The surface this nanobody covered was mostly helical, a stretch of valine, leucine and isoleucine side chains bordered by charged and polar ones. It belonged to the target, a YwqH-like family protein from Bacillales.

Target sequence: MSLSYVNSQIQYYNHLISLTNVSIGNKEEKIQRLKNVKSELLDIKGEFSNYERRTKEPEFTSTTWHGKLATEFHSFRLGDLVSNYRYLYQNQLSDIVSKIETIINDLNQQIQNLKEYINKYENRRSDLYNLRTKLKNEGGMN

Starting nanobody: DVQLQASGGGSVQAGGSLRLSCVASQNLDDFDIVGWYRQVPGSQRERVALIALEFIFYAGSVEGRFTISRDNAKNSIYLQMNNLKPEDSAVYYCRAVGSKSYWGQGTQVTVSS

The predicted pose of the binder on its target:
Amino acid sequence: MSLSYVNSQIQYYNHLISLTNVSIGNKEEKIQRLKNVKSELLDIKGEFSNYERRTKEPEFTSTTWHGKLATEFHSFRLGDLVSNYRYLYQNQLSDIVSKIETIINDLNQQIQNLKEYINKYENRRSDLYNLRTKLKNEGGMN
Amino acid sequence: DVQLQASGGGSVQAGGSLRLSCVASQNLDDFDIVGWYRQVPGSQRERVALIALEFIFYAGSVEGRFTISRDNAKNSIYLQMNNLKPEDSAVYYCRAVGSKSYWGQGTQVTVSS
């Protein structure tokens, strides 16, 4: 095993660690964005609790609100329901907040898994550093 | 840093219409929440209309008269205000929220009787 090969392997693991850290950072940003959405929805829900009306409102079901956040809400046109959604949205807001929490928990699990990969890559790189030192000492005897 | 530039305010008579525009300095896809707020001097800023993800919310006082929309191609957020009333007079602010929250500088709307 040559010194040149060991140096190339060290660079490979440096690159893997860097890419994995970028992936973690991207997921952390998604979590922060979802936390901000959750906070705003909870503020809106609190406002409805203070000003809840018992007046007649049109029938509106939440069945089309099942699904994931951005990509799964396509079947529902919220804007067409603006004038009469206050009562219905208290129940739907709680459901949406719960789904957001589930997504955040999944992202946190993915981050934990990526951190485990980083630990493995760092251990392999540490072994390569030790081997490089050994090879340099042996090359110096020649 | 994100900049939001609000415009389209002005003076109108009651029953009139105005269209507010807010141009963001970066792609609206970076924001999960966009909306319009208004403030009368001496009062708290109040939510008027909001797009959170794909959900749209309106204050009860503007229900049926105002319509919020966004145009991602133009990085713009709009508020169409119809059947304006004197109580709609305020400074209107746009807001965009992603990882951070940003506010526009505001545009004055004045509705006379």
């Amino acid at each position: 095993m040559s010194l040149s090969y060991v140096n190339s392997q060290i660079q490979y693991y440096n690159h893997l660690i860097s890419l994995t850290n970028v992936s973690i950072g991207n997921k952390e940003e998604k979590i922060q964005r979802l936390k901000n959405v959750k906070s705003e929805l909870l503020d809106i829900k609190g406002e409805f609790s203070n000003y809840e009306r018992r007046t007649k409102e049109p029938e509106f079901t939440s069945t089309t609100w099942h699904g994931k956040l951005a990509t799964e809400f396509h079947s529902f046109r919220l804007g067409d329901l603006v004038s009469n959604y206050r009562y219905l949205y208290q129940n739907q807001l709680s459901d949406i907040v719960s789904k957001i929490e589930t997504i955040i928990n999944d992202l946190n699990q993915q981050i934990q898994n990526l951190k485990e990969y980083i630990n493995k890559y760092e251990n392999r790189r540490s072994d390569l550093y030790n081997l490089r030192t050994k090879l340099k000492n042996e090359g110096g005897m020649n | 840093d994100v900049q939001l530039q609000a415009s389209g305010g002005g003076s109108v008579q009651a029953g009139g219409s105005l269209r507010l525009s807010c141009v963001a300095s970066q792609n609206l896809d970076d924001f999960d929440i966009v909306g319009w707020y208004r403030q009368v001097p001496g009062s708290q800023r109040e939510r008027v209309a909001l797009i959170a993800l794909e959900f749209i919310f309106y204050a009860g006082s503007v229900e049926g008269r105002f319509t919020i929309s966004r145009d991602n191609a133009k990085n713009s957020i709009y508020l169409q205000m119809n059947n304006l009333k004197p109580e709609d007079s305020a400074v209107y602010y746009c807001r965009a929220v992603g990882s951070k929250s940003y506010w526009g500088q505001g545009t004055q709307v004045t509705v006379s009787s």

All structures and binding changes here were computed from predicted interfaces, not measured. Numbering runs sequentially along each chain and follows no antibody scheme.

At the start, the binder's CDR1 lay against target Arg33 and Val37, CDR2 reached target Leu41, Ile44 and Ile96, and CDR3 met target Asn36 and Glu40. A script made each candidate by mutating the incumbent, the best design so far.

## Candidate 1

D32S/L50W/L53F/G98R changed all three loops. Binder Asp32 had formed a salt bridge with target Arg33, while Leu50, Leu53 and Gly98 met target Glu40, Val37 and Asn36, respectively. In silico, the set lowered affinity sharply. No reliable pose emerged, perhaps because three larger side chains were hard to accommodate.

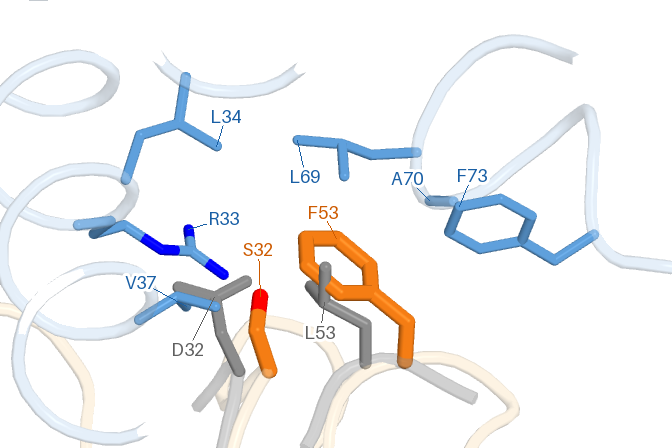
L53F and D32S overlaid on the incumbent's pose near target Arg33 and Val37, with old side chains gray, new ones orange and target residues blue. Dashes in these pictures mark polar contacts in a single prediction; a bond that most other predictions lack is treated as absent in the text.

## Candidate 2

D32E/L53Y lengthened the acid paired with target Arg33 and replaced a leucine resting on target Val37. With both installed, the binder was predicted to be inferior. Those contacts survived, but binder Asp29 lost its backbone hydrogen bond to target Arg33. The extra bulk may have displaced the loops.

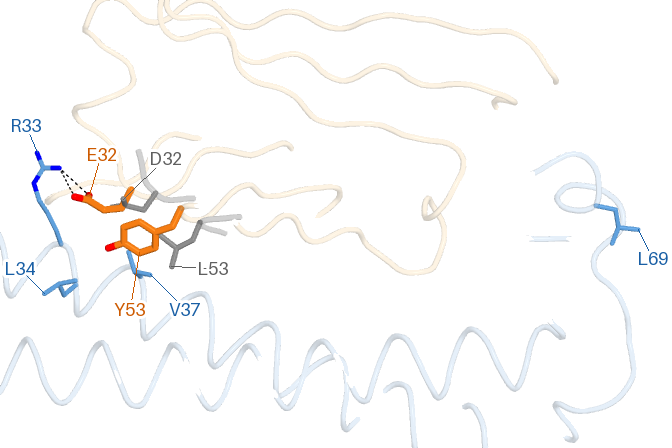
D32E and L53Y beside target Arg33, Leu34 and Val37.

## Candidate 3

D32S/V97F replaced the same acid and a valine lying against target Asn36. Modelled with the target, the variant seemed a much weaker binder. It could not be placed with confidence, leaving both lost charge and added bulk as possible causes.

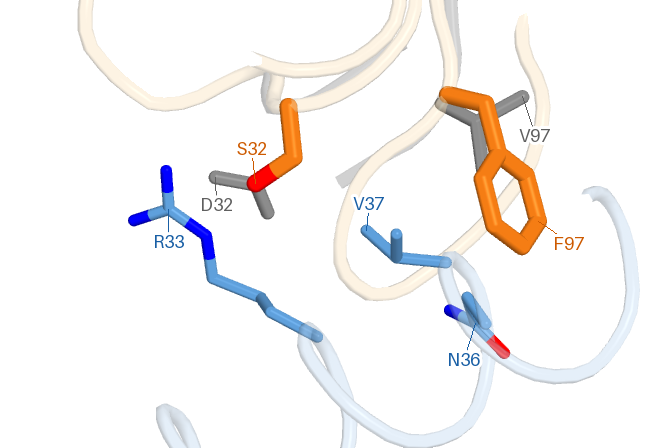
D32S and V97F overlaid on the incumbent's pose near target Arg33 and Asn36.

## Candidate 4

D32L/F55Y altered residues touching target Arg33, Val37 and Ile96. Think of the pair as a predicted downgrade to binding. Binder Tyr55 added target Gln92, but Leu32 could not pair with target Arg33, which turned to binder Asp30. Binder Tyr37 also lost its hydrogen bond to target Glu40, suggesting a costly rearrangement.

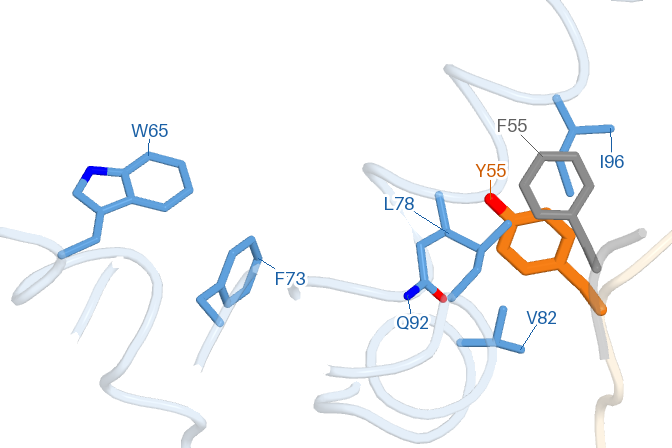
F55Y near target Gln92 and Ile96.

## Candidate 5

D30T/L50F/I56T/S99N changed two peripheral residues, plus binder Leu50 on target Glu40 and binder Ser99 on target Asn36. Computed affinity fell. Binder Asn99 gained a hydrogen bond to target Glu29, and binder Phe50 reached target Ile44. Its ring may have crowded binder Phe57, which left target Leu41 and Ile44.

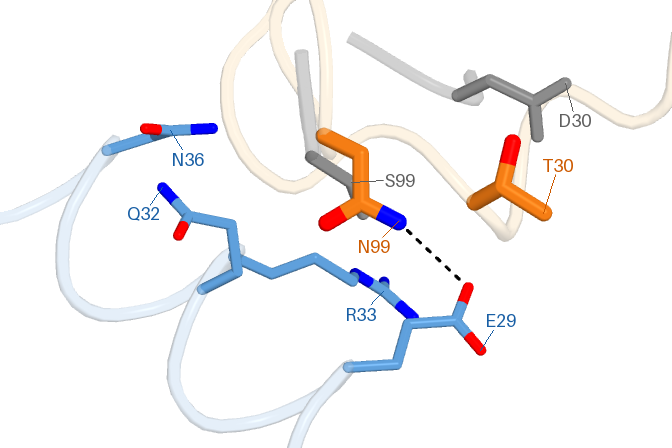
S99N and D30T near target Glu29, Arg33 and Asn36.

## Candidate 6

D30R/L50V/G98R/S99G changed residues that grazed target Arg33, rested on Glu40 or bonded to Asn36. With these installed, the binder was predicted to be roughly equivalent, so the incumbent stayed. Binder Arg98 formed a salt bridge with target Glu29 but approached the positive target Arg33, so attraction and repulsion may have cancelled.

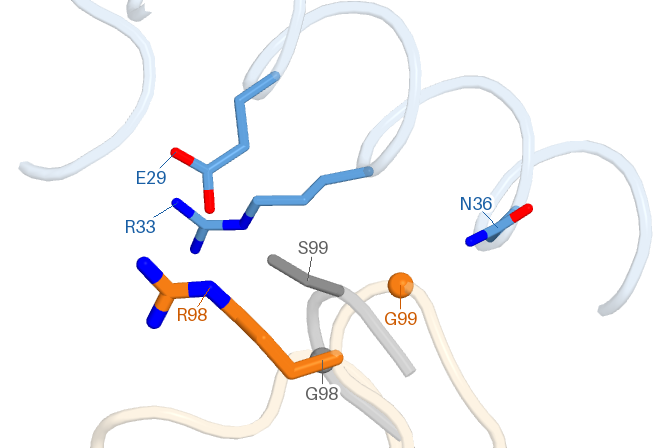
G98R and S99G near target Glu29, Arg33 and Asn36, with the old binder overlaid on the new pose.

## Candidate 7

D32N/G98A neutralized the acid facing target Arg33 and added a methyl where the backbone met target Asn36. The modelled variant seemed no different as a binder and was not kept. Binder Asn32 hydrogen-bonded to target Arg33, suggesting that a neutral polar group could stand in for the charge.

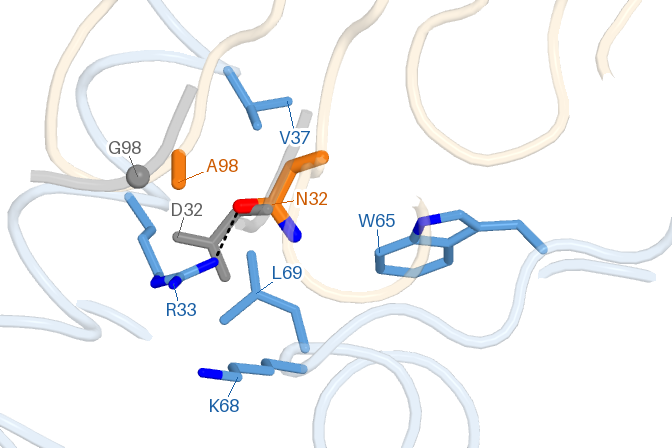
D32N and G98A with target Arg33, Val37 and Leu69.

## Candidate 8

F31Y/D32N/I33F/Y58I changed two largely unengaged aromatics, the acid on target Arg33 and an isoleucine on target Val37 and Glu40. Think of the set as neutral for predicted binding; the incumbent remained. Binder Phe33 extended to target Leu41 and Ile44, possibly offsetting the lost salt bridge and binder Tyr37's lost hydrogen bond.

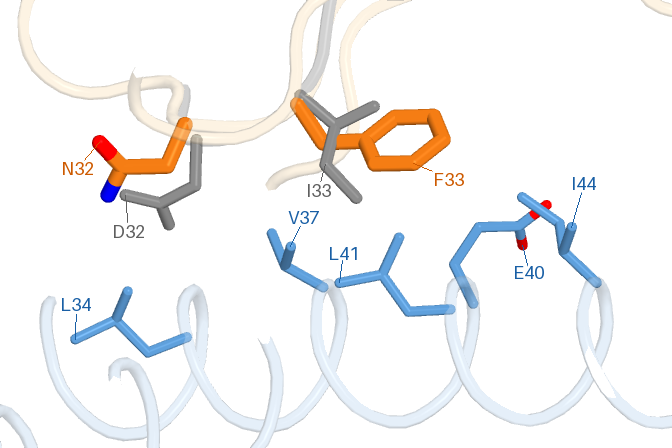
I33F and D32N near target Val37, Leu41 and Ile44, with the old binder overlaid on the new pose.

## Candidate 9

F57Y/S99T added a hydroxyl to the ring on target Leu41, Ile44 and Leu93, and a methyl to the serine bonded to target Asn36. In silico, the pair raised affinity, making this the incumbent.

Binder Tyr57 now lay against target Ile44 and Tyr89, and binder Thr99 against target Glu29 and Arg33. In the shifted pose, binder Leu50 gained target Ile44, while binder Phe55 gained target Leu41 and Tyr89. Broader packing probably helped, though neither mutation was tested alone.

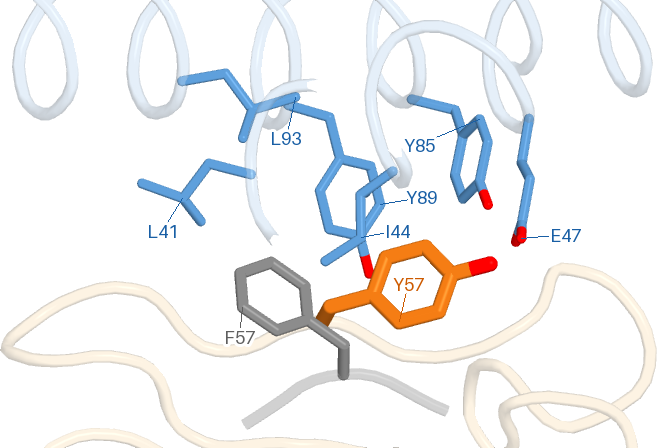
F57Y among target Ile44, Glu47 and Tyr89.

## Candidate 10

I33V/L53P/Y57S/G98H changed two residues on target Val37, the tyrosine on target Ile44 and Tyr89, and the glycine at target Asn36. With these installed, the binder was expected to be inferior. Binder His98 hydrogen-bonded to target Arg33, but binder Ser57 missed target Tyr89. Losing the ring may have outweighed the gain.

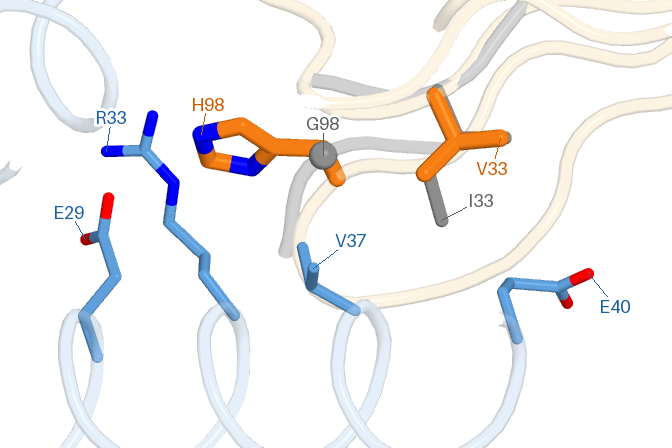
G98H and I33V near target Glu29, Arg33 and Val37, with the old binder overlaid on the new pose.

## Candidate 11

D30Q/D32Y/L53F/F55L altered residues around target Arg33 and Val37, along with binder Phe55, which nestled among target Leu41, Tyr89, Ile96 and their neighbours. The modelled variant appeared far weaker. No trustworthy pose was available, but removing a salt bridge and a well-packed ring together was a plausible cause.

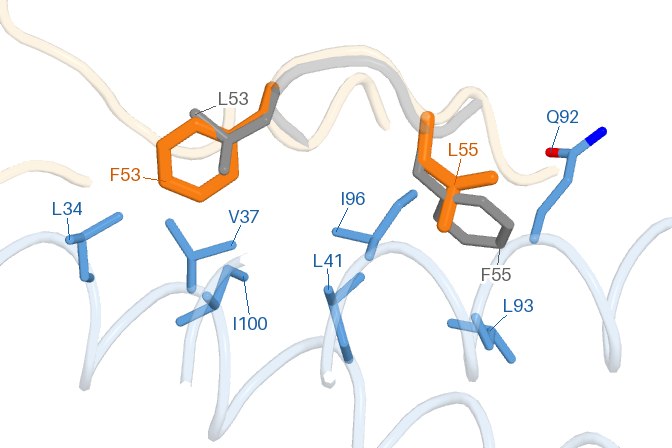
F55L and L53F overlaid on the incumbent's pose near target Val37, Leu41 and Ile96.

## Candidate 12

D29E/L53F changed a residue whose backbone bonded to target Arg33 and the leucine on target Val37. This amounted to a neutral change in predicted binding and was not adopted. Binder Glu29 kept the bond, which needed no particular side chain, and binder Phe53 added target Leu34 without evident benefit.

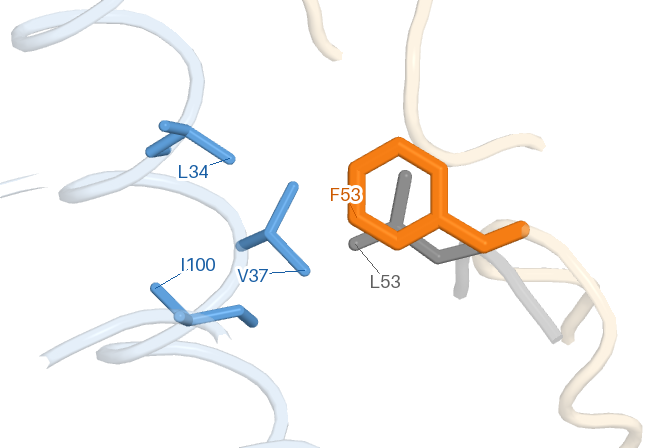
L53F beside target Leu34, Val37 and Ile100.

## Candidate 13

Y57V/G98T replaced the ring on target Ile44 and Tyr89 and the glycine bonded to target Asn36. Computed affinity dropped steeply. Binder Thr98 kept the backbone bond, but binder Val57 reached only target Ile44, which binder Leu50 no longer touched. Valine was probably too short, although threonine may have contributed.

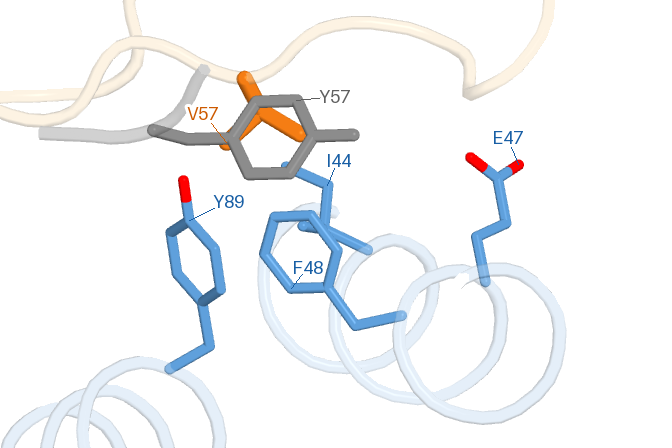
Y57V near target Ile44, Phe48 and Tyr89.

## Candidate 14

D30G/D32E/F55L/G98Y changed three residues around target Arg33 and Asn36, plus the ring among target Leu41, Tyr89 and Ile96. With all four in place, a poorer binder was predicted. Binder Tyr98 hydrogen-bonded to target Glu29 and Arg33, but binder Leu55 only brushed target Leu41 and Ile96. The new polar contacts apparently could not repay the lost packing.

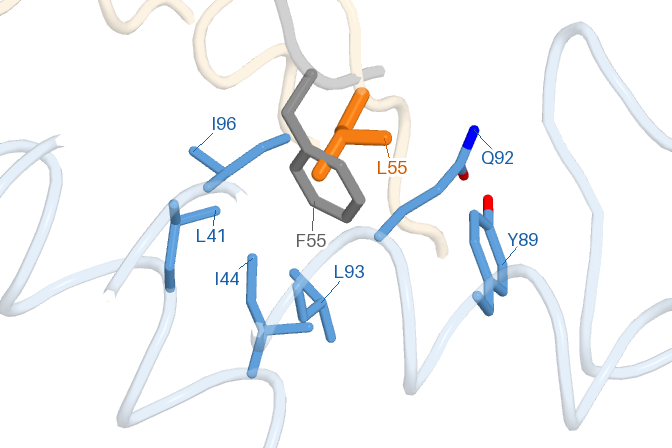
F55L among target Leu41, Tyr89 and Ile96.

## Candidate 15

In A52L/L53F/E54N/G98A, binder Ala52 had only grazed target Val37 and Leu41, as binder Glu54 had target Ile96 and Lys99. The other two residues had met target Val37 and Asn36. Modelled in complex, the variant seemed a stronger binder and became the incumbent.

Binder Leu52 now pressed against target Val37, Glu40 and Leu41. Binder Phe53 and Ala98 added target Ala70 and Arg33, respectively, and binder Arg47 gained a salt bridge to target Asp43. Binder Asn54 stayed peripheral. Filling the space at position 52 was an appealing explanation, but no candidate isolated it.

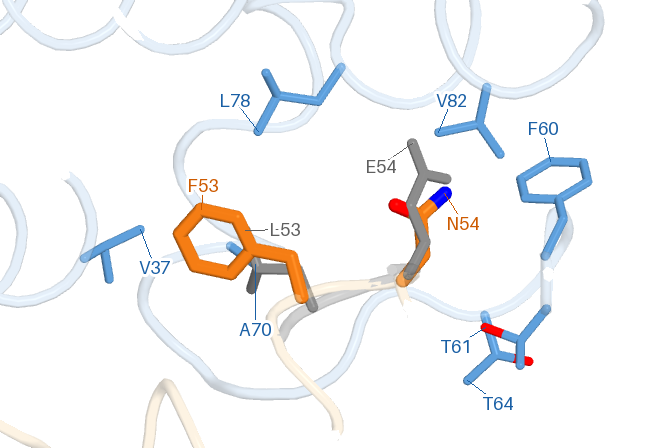
E54N and L53F near target Val37, Thr64 and Ala70, with the old binder overlaid on the new pose.

## Candidate 16

D29Y/L52H replaced an aspartate now without steady contact and the leucine on target Val37, Glu40 and Leu41. Think of it as a step down in predicted binding. Binder His52 kept only target Val37, which binder Phe53 lost. A polar ring probably suited this greasy patch less well.

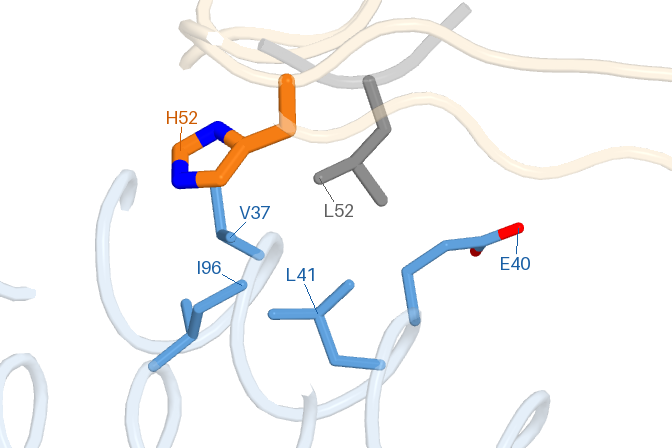
L52H beside target Val37, Glu40 and Leu41.

## Candidate 17

D30N/L50M/L52R/T99P changed two residues with backbone bonds to target Arg33 and Asn36, and two leucines around target Glu40. In silico, affinity fell greatly. No dependable pose remained to explain why, though arginine may have buried a charge, and proline has no backbone hydrogen to donate.

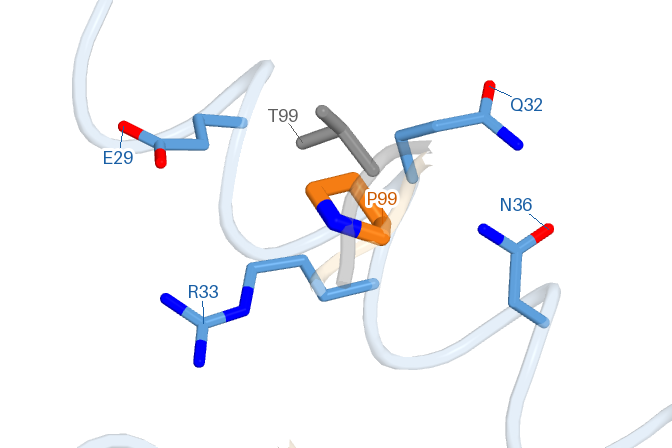
T99P overlaid on the incumbent's pose near target Glu29, Arg33 and Asn36.

## What the predictions favored

Candidate 15 was best overall. It carried A52L/L53F/E54N/F57Y/G98A/S99T and was predicted to bind far better than the start, with moderate confidence in its interface.

Final nanobody: DVQLQASGGGSVQAGGSLRLSCVASQNLDDFDIVGWYRQVPGSQRERVALILFNFIYYAGSVEGRFTISRDNAKNSIYLQMNNLKPEDSAVYYCRAVATKSYWGQGTQVTVSS

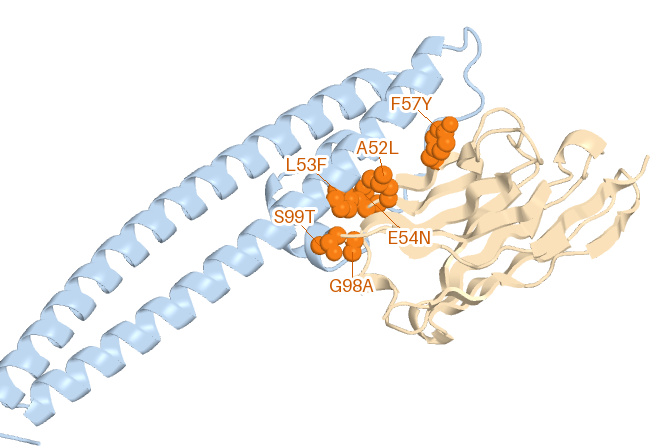
The final complex, with the target pale blue, the binder pale orange and mutated side chains as orange spheres.

The predictions favored substantial hydrophobic side chains in CDR2. Binder Leu52 and Phe53 covered target Val37 alongside binder Ile33, and binder Phe55 met target Ile96. Binder Tyr57 rested on target Ile44 and Phe48 while hydrogen-bonding to target Glu47.

Around this core, they favored complementary polar groups. Binder Arg47, Arg95 and Tyr37, never mutated, engaged the acidic patch around target Glu40. Binder Asp32 paired with target Arg33, although asparagine appeared tolerable. The small binder residues Ala98 and Thr99 leaned on target Arg33 while their backbones bonded to target Asn36.

The predictions argued against losing the rings at binder positions 55 and 57, putting histidine or arginine at 52, or using any tested replacement but asparagine at 32. Since mutations always came in groups, each of these preferences remained an inference.